Editing a nanobody against primosomal replication protein N

The target is primosomal replication protein N from Thermithiobacillus, possibly a single domain of it.

Target sequence: MPNAGLDTNLTHLGGIIAQVDPVRYTPAGKIVHGFVLEHRSVLLEAGLPRHSHCRIRVVAIDLAPEQLALIQPQTGVVVSGFLARERVGRENRLVLHAQAVRAAQGKSV

Starting nanobody, numbered sequentially along the chain: QVQLQESGGGLVQAGGSLRLSCAVSGISVSTAIMYWYRQAPGKQRELVAIIYPRGKAYYADSAKGRFTISRDNTKNTVYLQMDNLKPEDTAVYYCNAQKGSNNYWGQGTQVTVSS

Predicted starting complex, target first:
Amino acid sequence: MPNAGLDTNLTHLGGIIAQVDPVRYTPAGKIVHGFVLEHRSVLLEAGLPRHSHCRIRVVAIDLAPEQLALIQPQTGVVVSGFLARERVGRENRLVLHAQAVRAAQGKSV
Amino acid sequence: QVQLQESGGGLVQAGGSLRLSCAVSGISVSTAIMYWYRQAPGKQRELVAIIYPRGKAYYADSAKGRFTISRDNTKNTVYLQMDNLKPEDTAVYYCNAQKGSNNYWGQGTQVTVSS
Repeated sequence: MPNAGLDTNLTHLGGIIAQVDPVRYTPAGKIVHGFVLEHRSVLLEAGLPRHSHCRIRVVAIDLAPEQLALIQPQTGVVVSGFLARERVGRENRLVLHAQAVRAAQGKSV
Repeated sequence: QVQLQESGGGLVQAGGSLRLSCAVSGISVSTAIMYWYRQAPGKQRELVAIIYPRGKAYYADSAKGRFTISRDNTKNTVYLQMDNLKPEDTAVYYCNAQKGSNNYWGQGTQVTVSS
């Protein structure tokens, strides 16, 4: 078994999908979805409220149909996955690789 | 201007079939992710099927084996073939196109399946 402590890379992040990229394909033909997740919250830090605001690029490969339908602008989601570095042009950016996407706030019609 | 117009809905007896059409203008269906959704009264809108630009299709569990999404790029039209219809398939069916961050919706077509 790998060392579970050193191999741990799990992030759960809730937010609103702010930007959706055109779909891409791997060389093997798997569909790659890219989007920007915008997180805003008020969290306790050392007993005091702190505003947390961040934007992170998410990539998702081979999701189930119900999860795929959530990848639309202005949709509230929770993304679970791992962080990894990705080169984008001349920059290195931290990217959240989605293993699961679920609705954060369902809307009644 | 992008427009989606659904047609082909109607009343059908259980066990029957319908073919829905979504005529699209203003964008090419071959460059968008095309969806069928449905919404029954008092329920949340739910996914039925997806077809990607390269033609790969996905289905919700409720549609698998009975429904087929397809596309005719020459007519710029997306279809939903619905076979072995059940009363629980009664809903307004919506076509949706997603191209990047842009979303376009049709007005919907009513499907009613009687016992």

Nothing here comes from experiment: all structures and effects on binding are computational predictions.

1. Q: Binder I50, in CDR2, packs against L68 in a target helix. What happens with I50F? A: The calculation favors the edit, and this mutant becomes the running best. F50 lies against target P65, while binder L47 loses its contact with that proline and binder Y58 leaves target L68. The backbone of binder R54 gains a hydrogen bond to target Y25. Aromatic rings stack well on proline, so the broad face of phenylalanine probably covers this nonpolar patch better than isoleucine does.

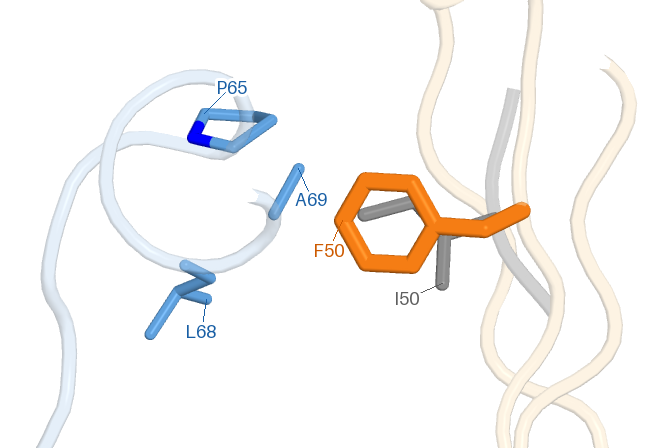
I50F beside target P65, L68 and A69, with the old side chain in gray, the new one in orange and the target's residues in blue. Each close-up shows one of several predicted models, with close polar atoms joined by dashes; the text counts only contacts that most of the models share.

2. Q: Binder F50 now rests on target P65. How does F50L compare? A: It is computed to be strongly unfavorable, so F50 stays. The mutant cannot be placed on the target with confidence, which leaves no contacts to interpret. Leucine is also hydrophobic, suggesting that size or shape matters here as well as nonpolar character.

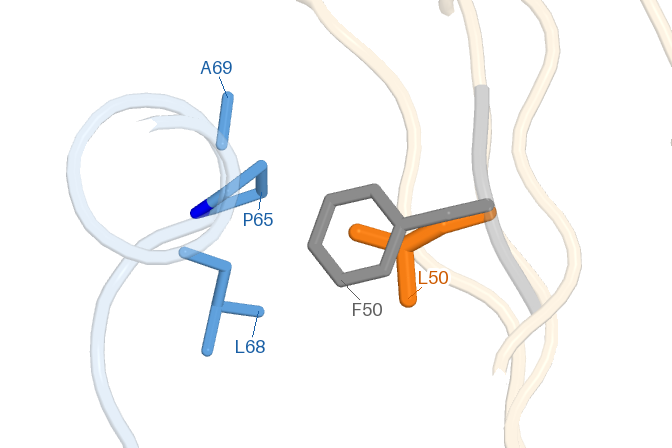
F50L with target P65, L68 and A69.

3. Q: Binder G100, in CDR3, only grazes target V20, D21 and P22. What does G100D do? A: The calculation sees essentially no difference, and the edit is not kept. D100 packs against target P22, and binder F50 and Y58 pick up target L68. However, binder S101 loses its backbone-to-backbone hydrogen bond with target V20, and binder R54 loses its bond to target Y25. The gains and losses may simply cancel.

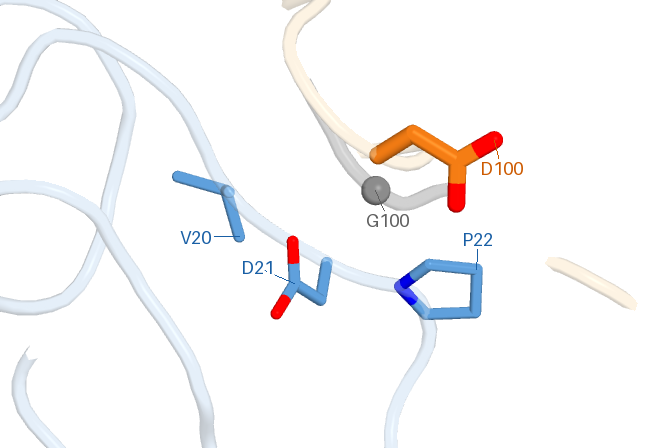
G100D with target V20, D21 and P22.

4. Q: Binder N103, also in CDR3, makes only glancing contact with Q72 and P73 in a target loop. How does N103S fare? A: This edit is computed to be favorable and joins F50 in the running best. S103 hydrogen-bonds to target Q72 and packs against P73. Binder Y35, N96 and Q98 also gain contacts with this loop, although binder I33 and P53 lose theirs with target V23. The shorter side chain probably lets CDR3 settle against the loop while still offering a hydrogen-bonding group.

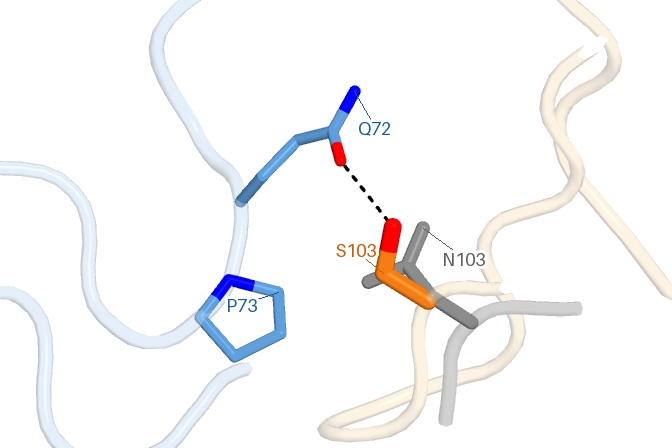
N103S with target Q72 and P73.

5. Q: In the running best, binder F50 touches P65 and A69 of the target helix. What is the effect of F50V? A: The calculation strongly disfavors it, and the running best is unchanged. No reliable arrangement of the complex emerges. Valine is much smaller than phenylalanine and probably cannot fill the space against the helix.

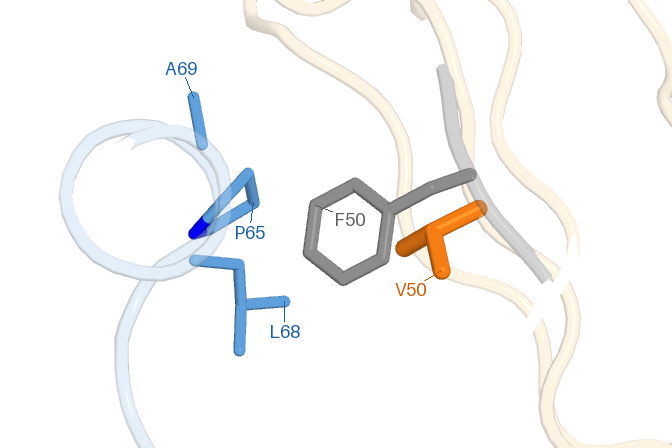
F50V with target P65, L68 and A69.

6. Q: Binder Y52, in CDR2, packs against target V23, I31 and H33 and hydrogen-bonds to H33. What follows from Y52R? A: The mutant is computed to be highly unfavorable, so Y52 is retained. How it would sit on the target is uncertain. Arginine can donate hydrogen bonds, but a flexible, charged side chain is probably a poor substitute for a flat ring against valine and isoleucine.

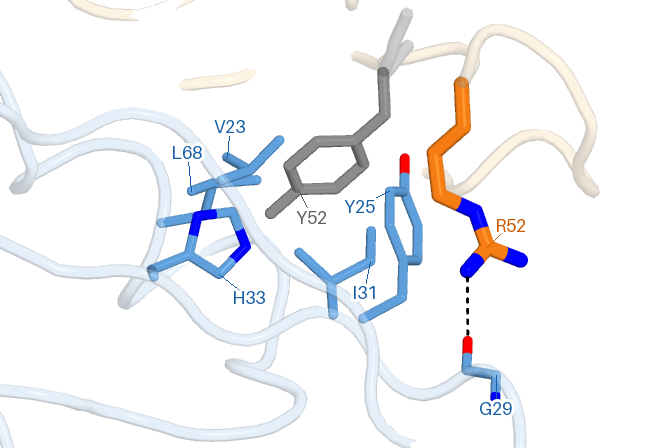
Y52R with target V23, Y25, I31, H33 and L68.

7. Q: Binder F50 covers target P65 and A69. With S103 now present, what does F50I, a return to the starting residue, do? A: It is disfavored by the calculation and is dropped. I50 only brushes target P65, L68 and A69. Binder L47 regains target P65 and binder I33 regains target V23, but this apparently does not make up for the missing ring. The preference seen in the first mutant therefore holds with the edited CDR3.

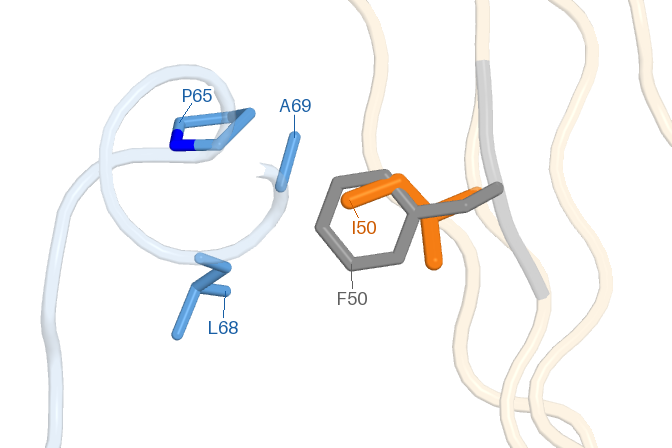
F50I with target P65, L68 and A69.

8. Q: Binder S101, in CDR3, hydrogen-bonds to the backbone of V20 in a target strand. How does S101H turn out? A: The edit is computed to be unfavorable, and serine stays. H101 packs against target P73 and makes no bond to V20, while binder S103 loses its own contact with P73. Giving up a hydrogen bond to the strand for packing that a neighbor already supplied is probably a poor exchange.

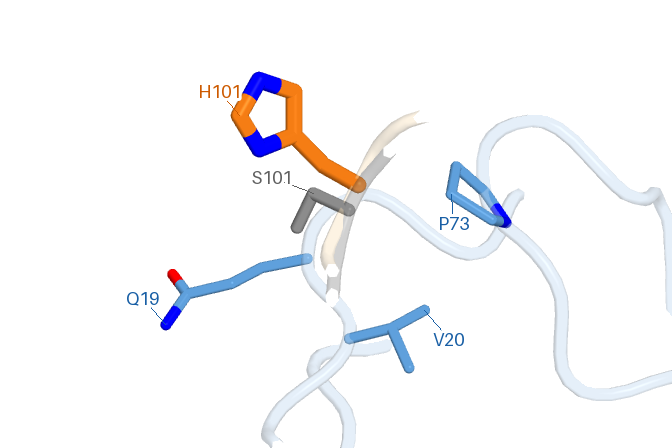
S101H with target Q19, V20 and P73.

9. Q: Binder S103 hydrogen-bonds to target Q72 and lies against P73. What does S103H change? A: The calculation disfavors this mutant by a wide margin, so S103 remains. The model gives no trustworthy binding position. Since serine also outperforms asparagine here, a likely explanation is that the spot has little room, and a ring would crowd the target loop.

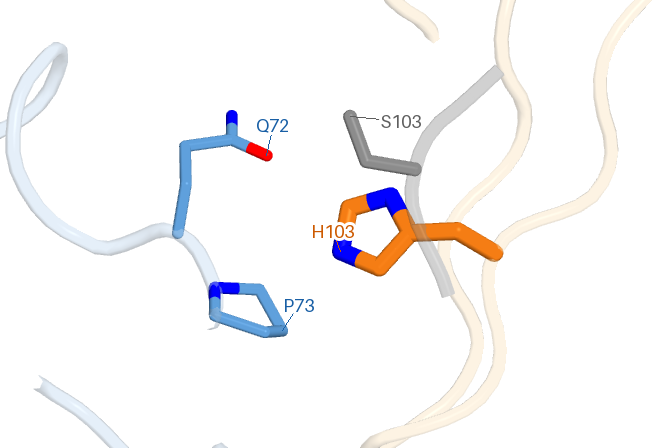
S103H with target Q72 and P73.

10. Q: Binder N96, at the base of CDR3, hydrogen-bonds to target Q72. What is the result of N96D? A: It is computed to be very unfavorable and is not carried forward. The placement of the mutant is too uncertain to read contacts from. Aspartate is nearly the same shape as asparagine, but it lacks the amide's hydrogen-bond donor and carries a negative charge. Either the lost donor or the cost of partly burying that charge could be responsible.

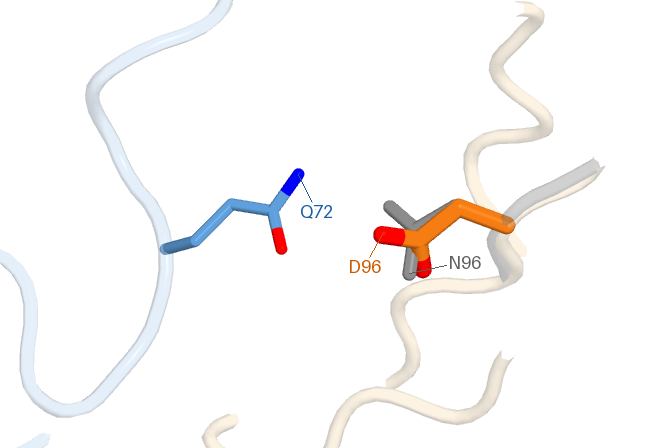
N96D, laid onto the earlier design's pose, with target Q72.

11. Q: Binder Y58, in CDR2, packs against target P65. How does Y58M do? A: The calculation favors it, and the running best now carries I50F + N103S + Y58M. M58 still touches target P65. In the binder's framework, Y37 gains a hydrogen bond to the backbone of target A69, L47 reaches target P65 and A60 meets target E66. Binder Y35 leaves target Q72, and binder K56 leaves target I31. A slimmer, more flexible side chain may let the framework sit closer to the helix.

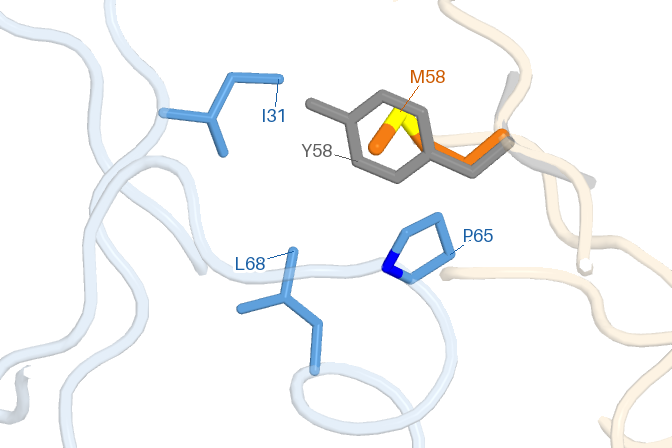
Y58M with target I31, P65 and L68.

12. Q: Binder Y35, in CDR1, rests on target A69. What comes of Y35M? A: This mutant is disfavored by the calculation, so the tyrosine stays. M35 loses target A69 and only skims Q72. Binder Q98 gains a hydrogen bond to target Q72, but binder L47 loses contact with target E66. Alanine protrudes very little, and a broad ring may be better able to cover it. An exchange that helps at one position need not help at another.

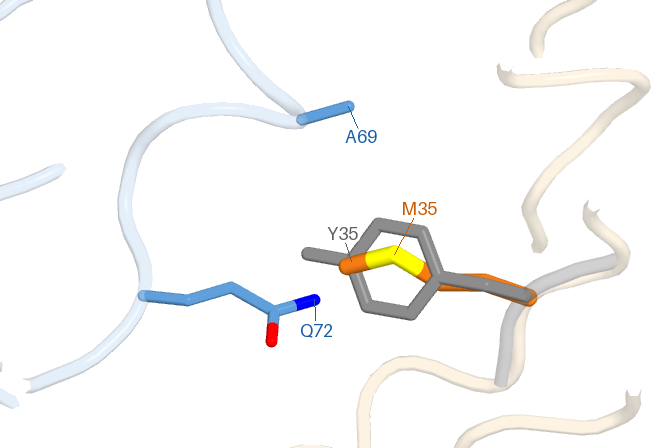
Y35M with target A69 and Q72.

13. Q: With M58 in place, binder F50 packs against target P65 and L68. What does F50V do in this setting? A: It is again computed to be strongly unfavorable, and F50 is kept. V50 touches target L68 but not P65. Binder Y35 moves from target A69 to L68, binder Y37 loses its bond to the A69 backbone, and binder L47 leaves target P65. Binder I33 and P53 gain contact with target V23. The ring thus seems to help position its neighbors along the helix.

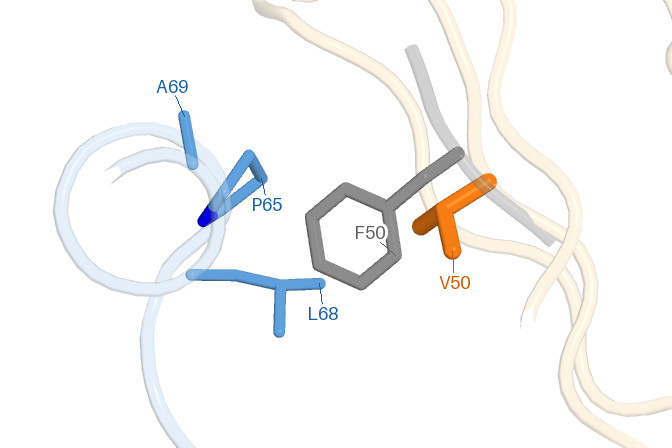
F50V with target P65, L68 and A69.

14. Q: Binder Y52 still lies against target V23, I31 and H33, with a hydrogen bond to H33. How does Y52I compare? A: The calculation heavily disfavors the edit, leaving the running best as it is. No dependable model of the bound mutant results. Isoleucine is nonpolar, but it is shorter than tyrosine and its side chain cannot hydrogen-bond, so hydrophobicity alone appears insufficient here.

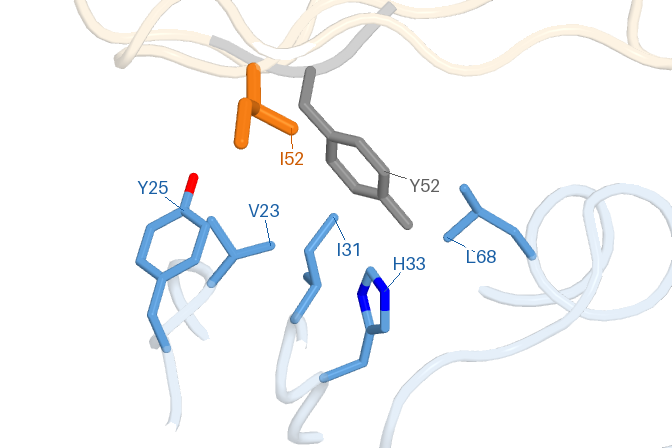
Y52I with target V23, Y25, I31, H33 and L68.

15. Q: Binder Q98, in CDR3, hydrogen-bonds to the backbone of target I71 and packs against Q72. What happens with Q98L? A: The edit is computed to be favorable and is added to the running best. L98 packs against target P73. The bond to I71 is gone, as is a hydrogen bond from binder Y37 to target Q72. Polar groups at an interface give up bonds to water, so their net contribution can be small, and nonpolar packing on the proline may be worth more.

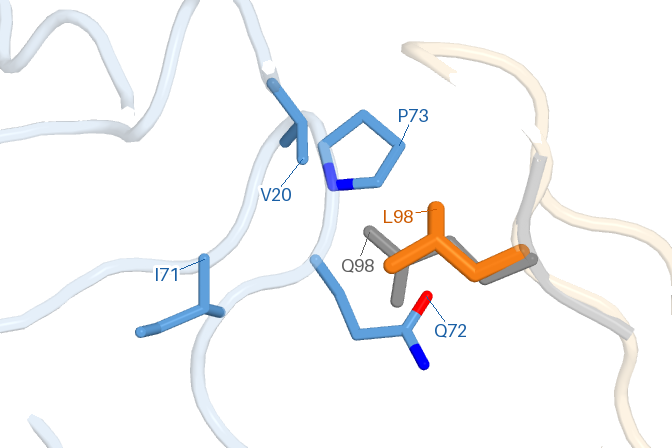
Q98L with target V20, I71, Q72 and P73.

16. Q: Binder F50 continues to touch target P65 and L68. With M58 and L98 both present, how does F50L fare? A: It is disfavored by the calculation, though less severely than before, and F50 stays. L50 keeps target L68 but loses P65. Binder Y37 gains contacts with target A69 and Q72, and binder M58 with target L68, while binder Y35 loses target A69. Binder D61 loses both its backbone hydrogen bond to target E66 and its close approach to that like charge. Failure to cover P65 is again a plausible cause.

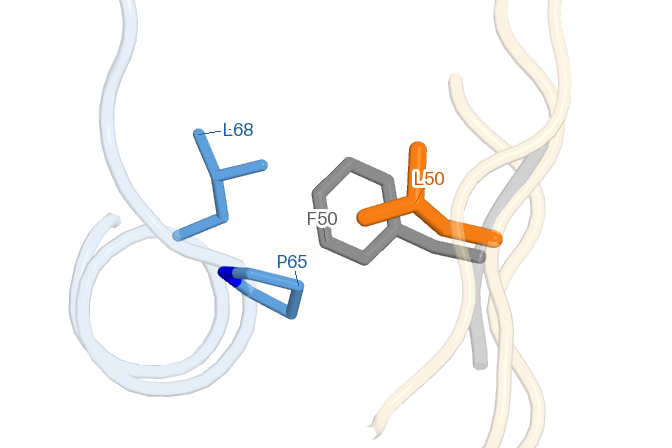
F50L with target P65 and L68.

17. Q: Binder Y52 spans target V23, I31 and H33 and hydrogen-bonds to the histidine. What is the effect of Y52N? A: The mutant is computed to be markedly unfavorable, so tyrosine remains. N52 touches only target I31. Binder I33 picks up target V23 and binder Y37 gains target A69 and Q72, evidently without making up the loss. Asparagine is probably too short to reach H33. Together with arginine and isoleucine, it suggests that this site needs both the ring's surface and a well-placed polar tip.

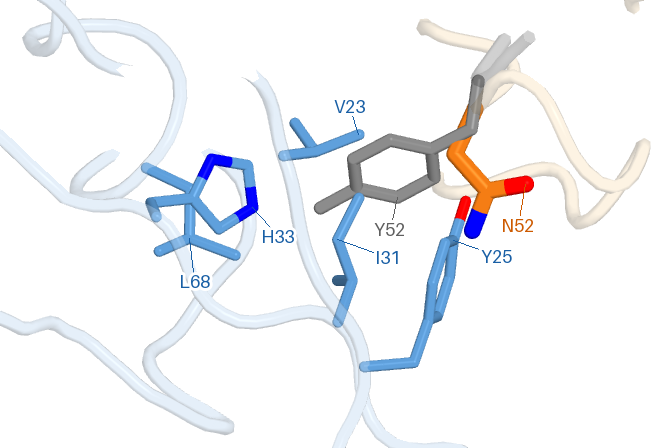
Y52N with target V23, Y25, I31, H33 and L68.

18. Q: Binder S101 hydrogen-bonds to the backbone of target V20. What does S101N do? A: The calculation rates the two about equally, and the running best keeps serine. N101 preserves the bond to V20 and packs against target Q19 and P73, while binder S103 loses P73. Histidine also displaces S103 from P73 but lacks the bond to V20, which points to that bond as the useful feature of this position.

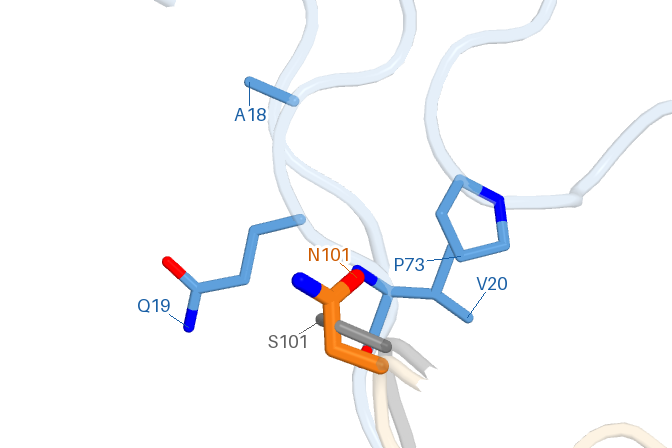
S101N with target A18, Q19, V20 and P73.

The best design overall carries I50F + Y58M + Q98L + N103S. The calculation strongly favors it over the starting nanobody, and its interface is predicted with confidence.

Final sequence: QVQLQESGGGLVQAGGSLRLSCAVSGISVSTAIMYWYRQAPGKQRELVAFIYPRGKAMYADSAKGRFTISRDNTKNTVYLQMDNLKPEDTAVYYCNALKGSNSYWGQGTQVTVSS

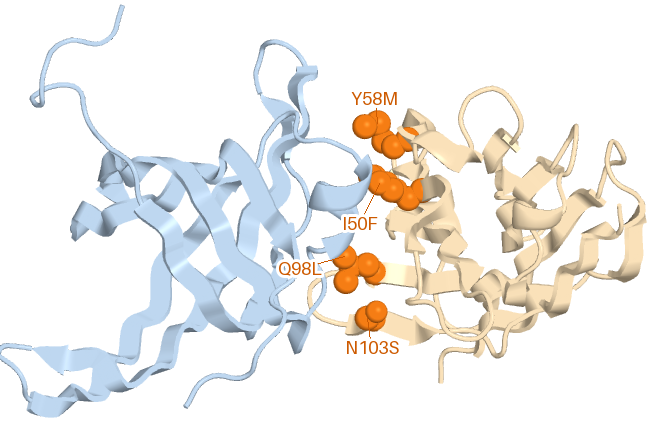
The final complex, with the target in pale blue, the binder in pale orange and the side chains that differ from the start as orange spheres.

What the predictions favor against this target begins with the aromatic side chains of CDR2. Binder F50 covers target P65 and L68, and isoleucine, leucine and valine all do worse there. Binder Y52 packs against target V23, I31 and H33 while hydrogen-bonding to H33, and charged, aliphatic and small polar replacements are all strongly disfavored. Along the target helix, the predictions also prefer tyrosine at binder position 35, over A69, and flexible methionine at position 58, beside P65. Binder Y37 and L47 add framework contacts with the same helix.

In CDR3, the predictions favor a neutral amide at position 96 and a small serine at 103, both bonding to target Q72, with nonpolar leucine at 98 against target P73. Position 101 suits serine or asparagine, either of which can bond to the backbone of target V20. The edits to avoid, by these calculations, are replacing the rings at binder positions 35, 50 and 52, putting a negative charge at 96, and placing histidine at 101 or 103.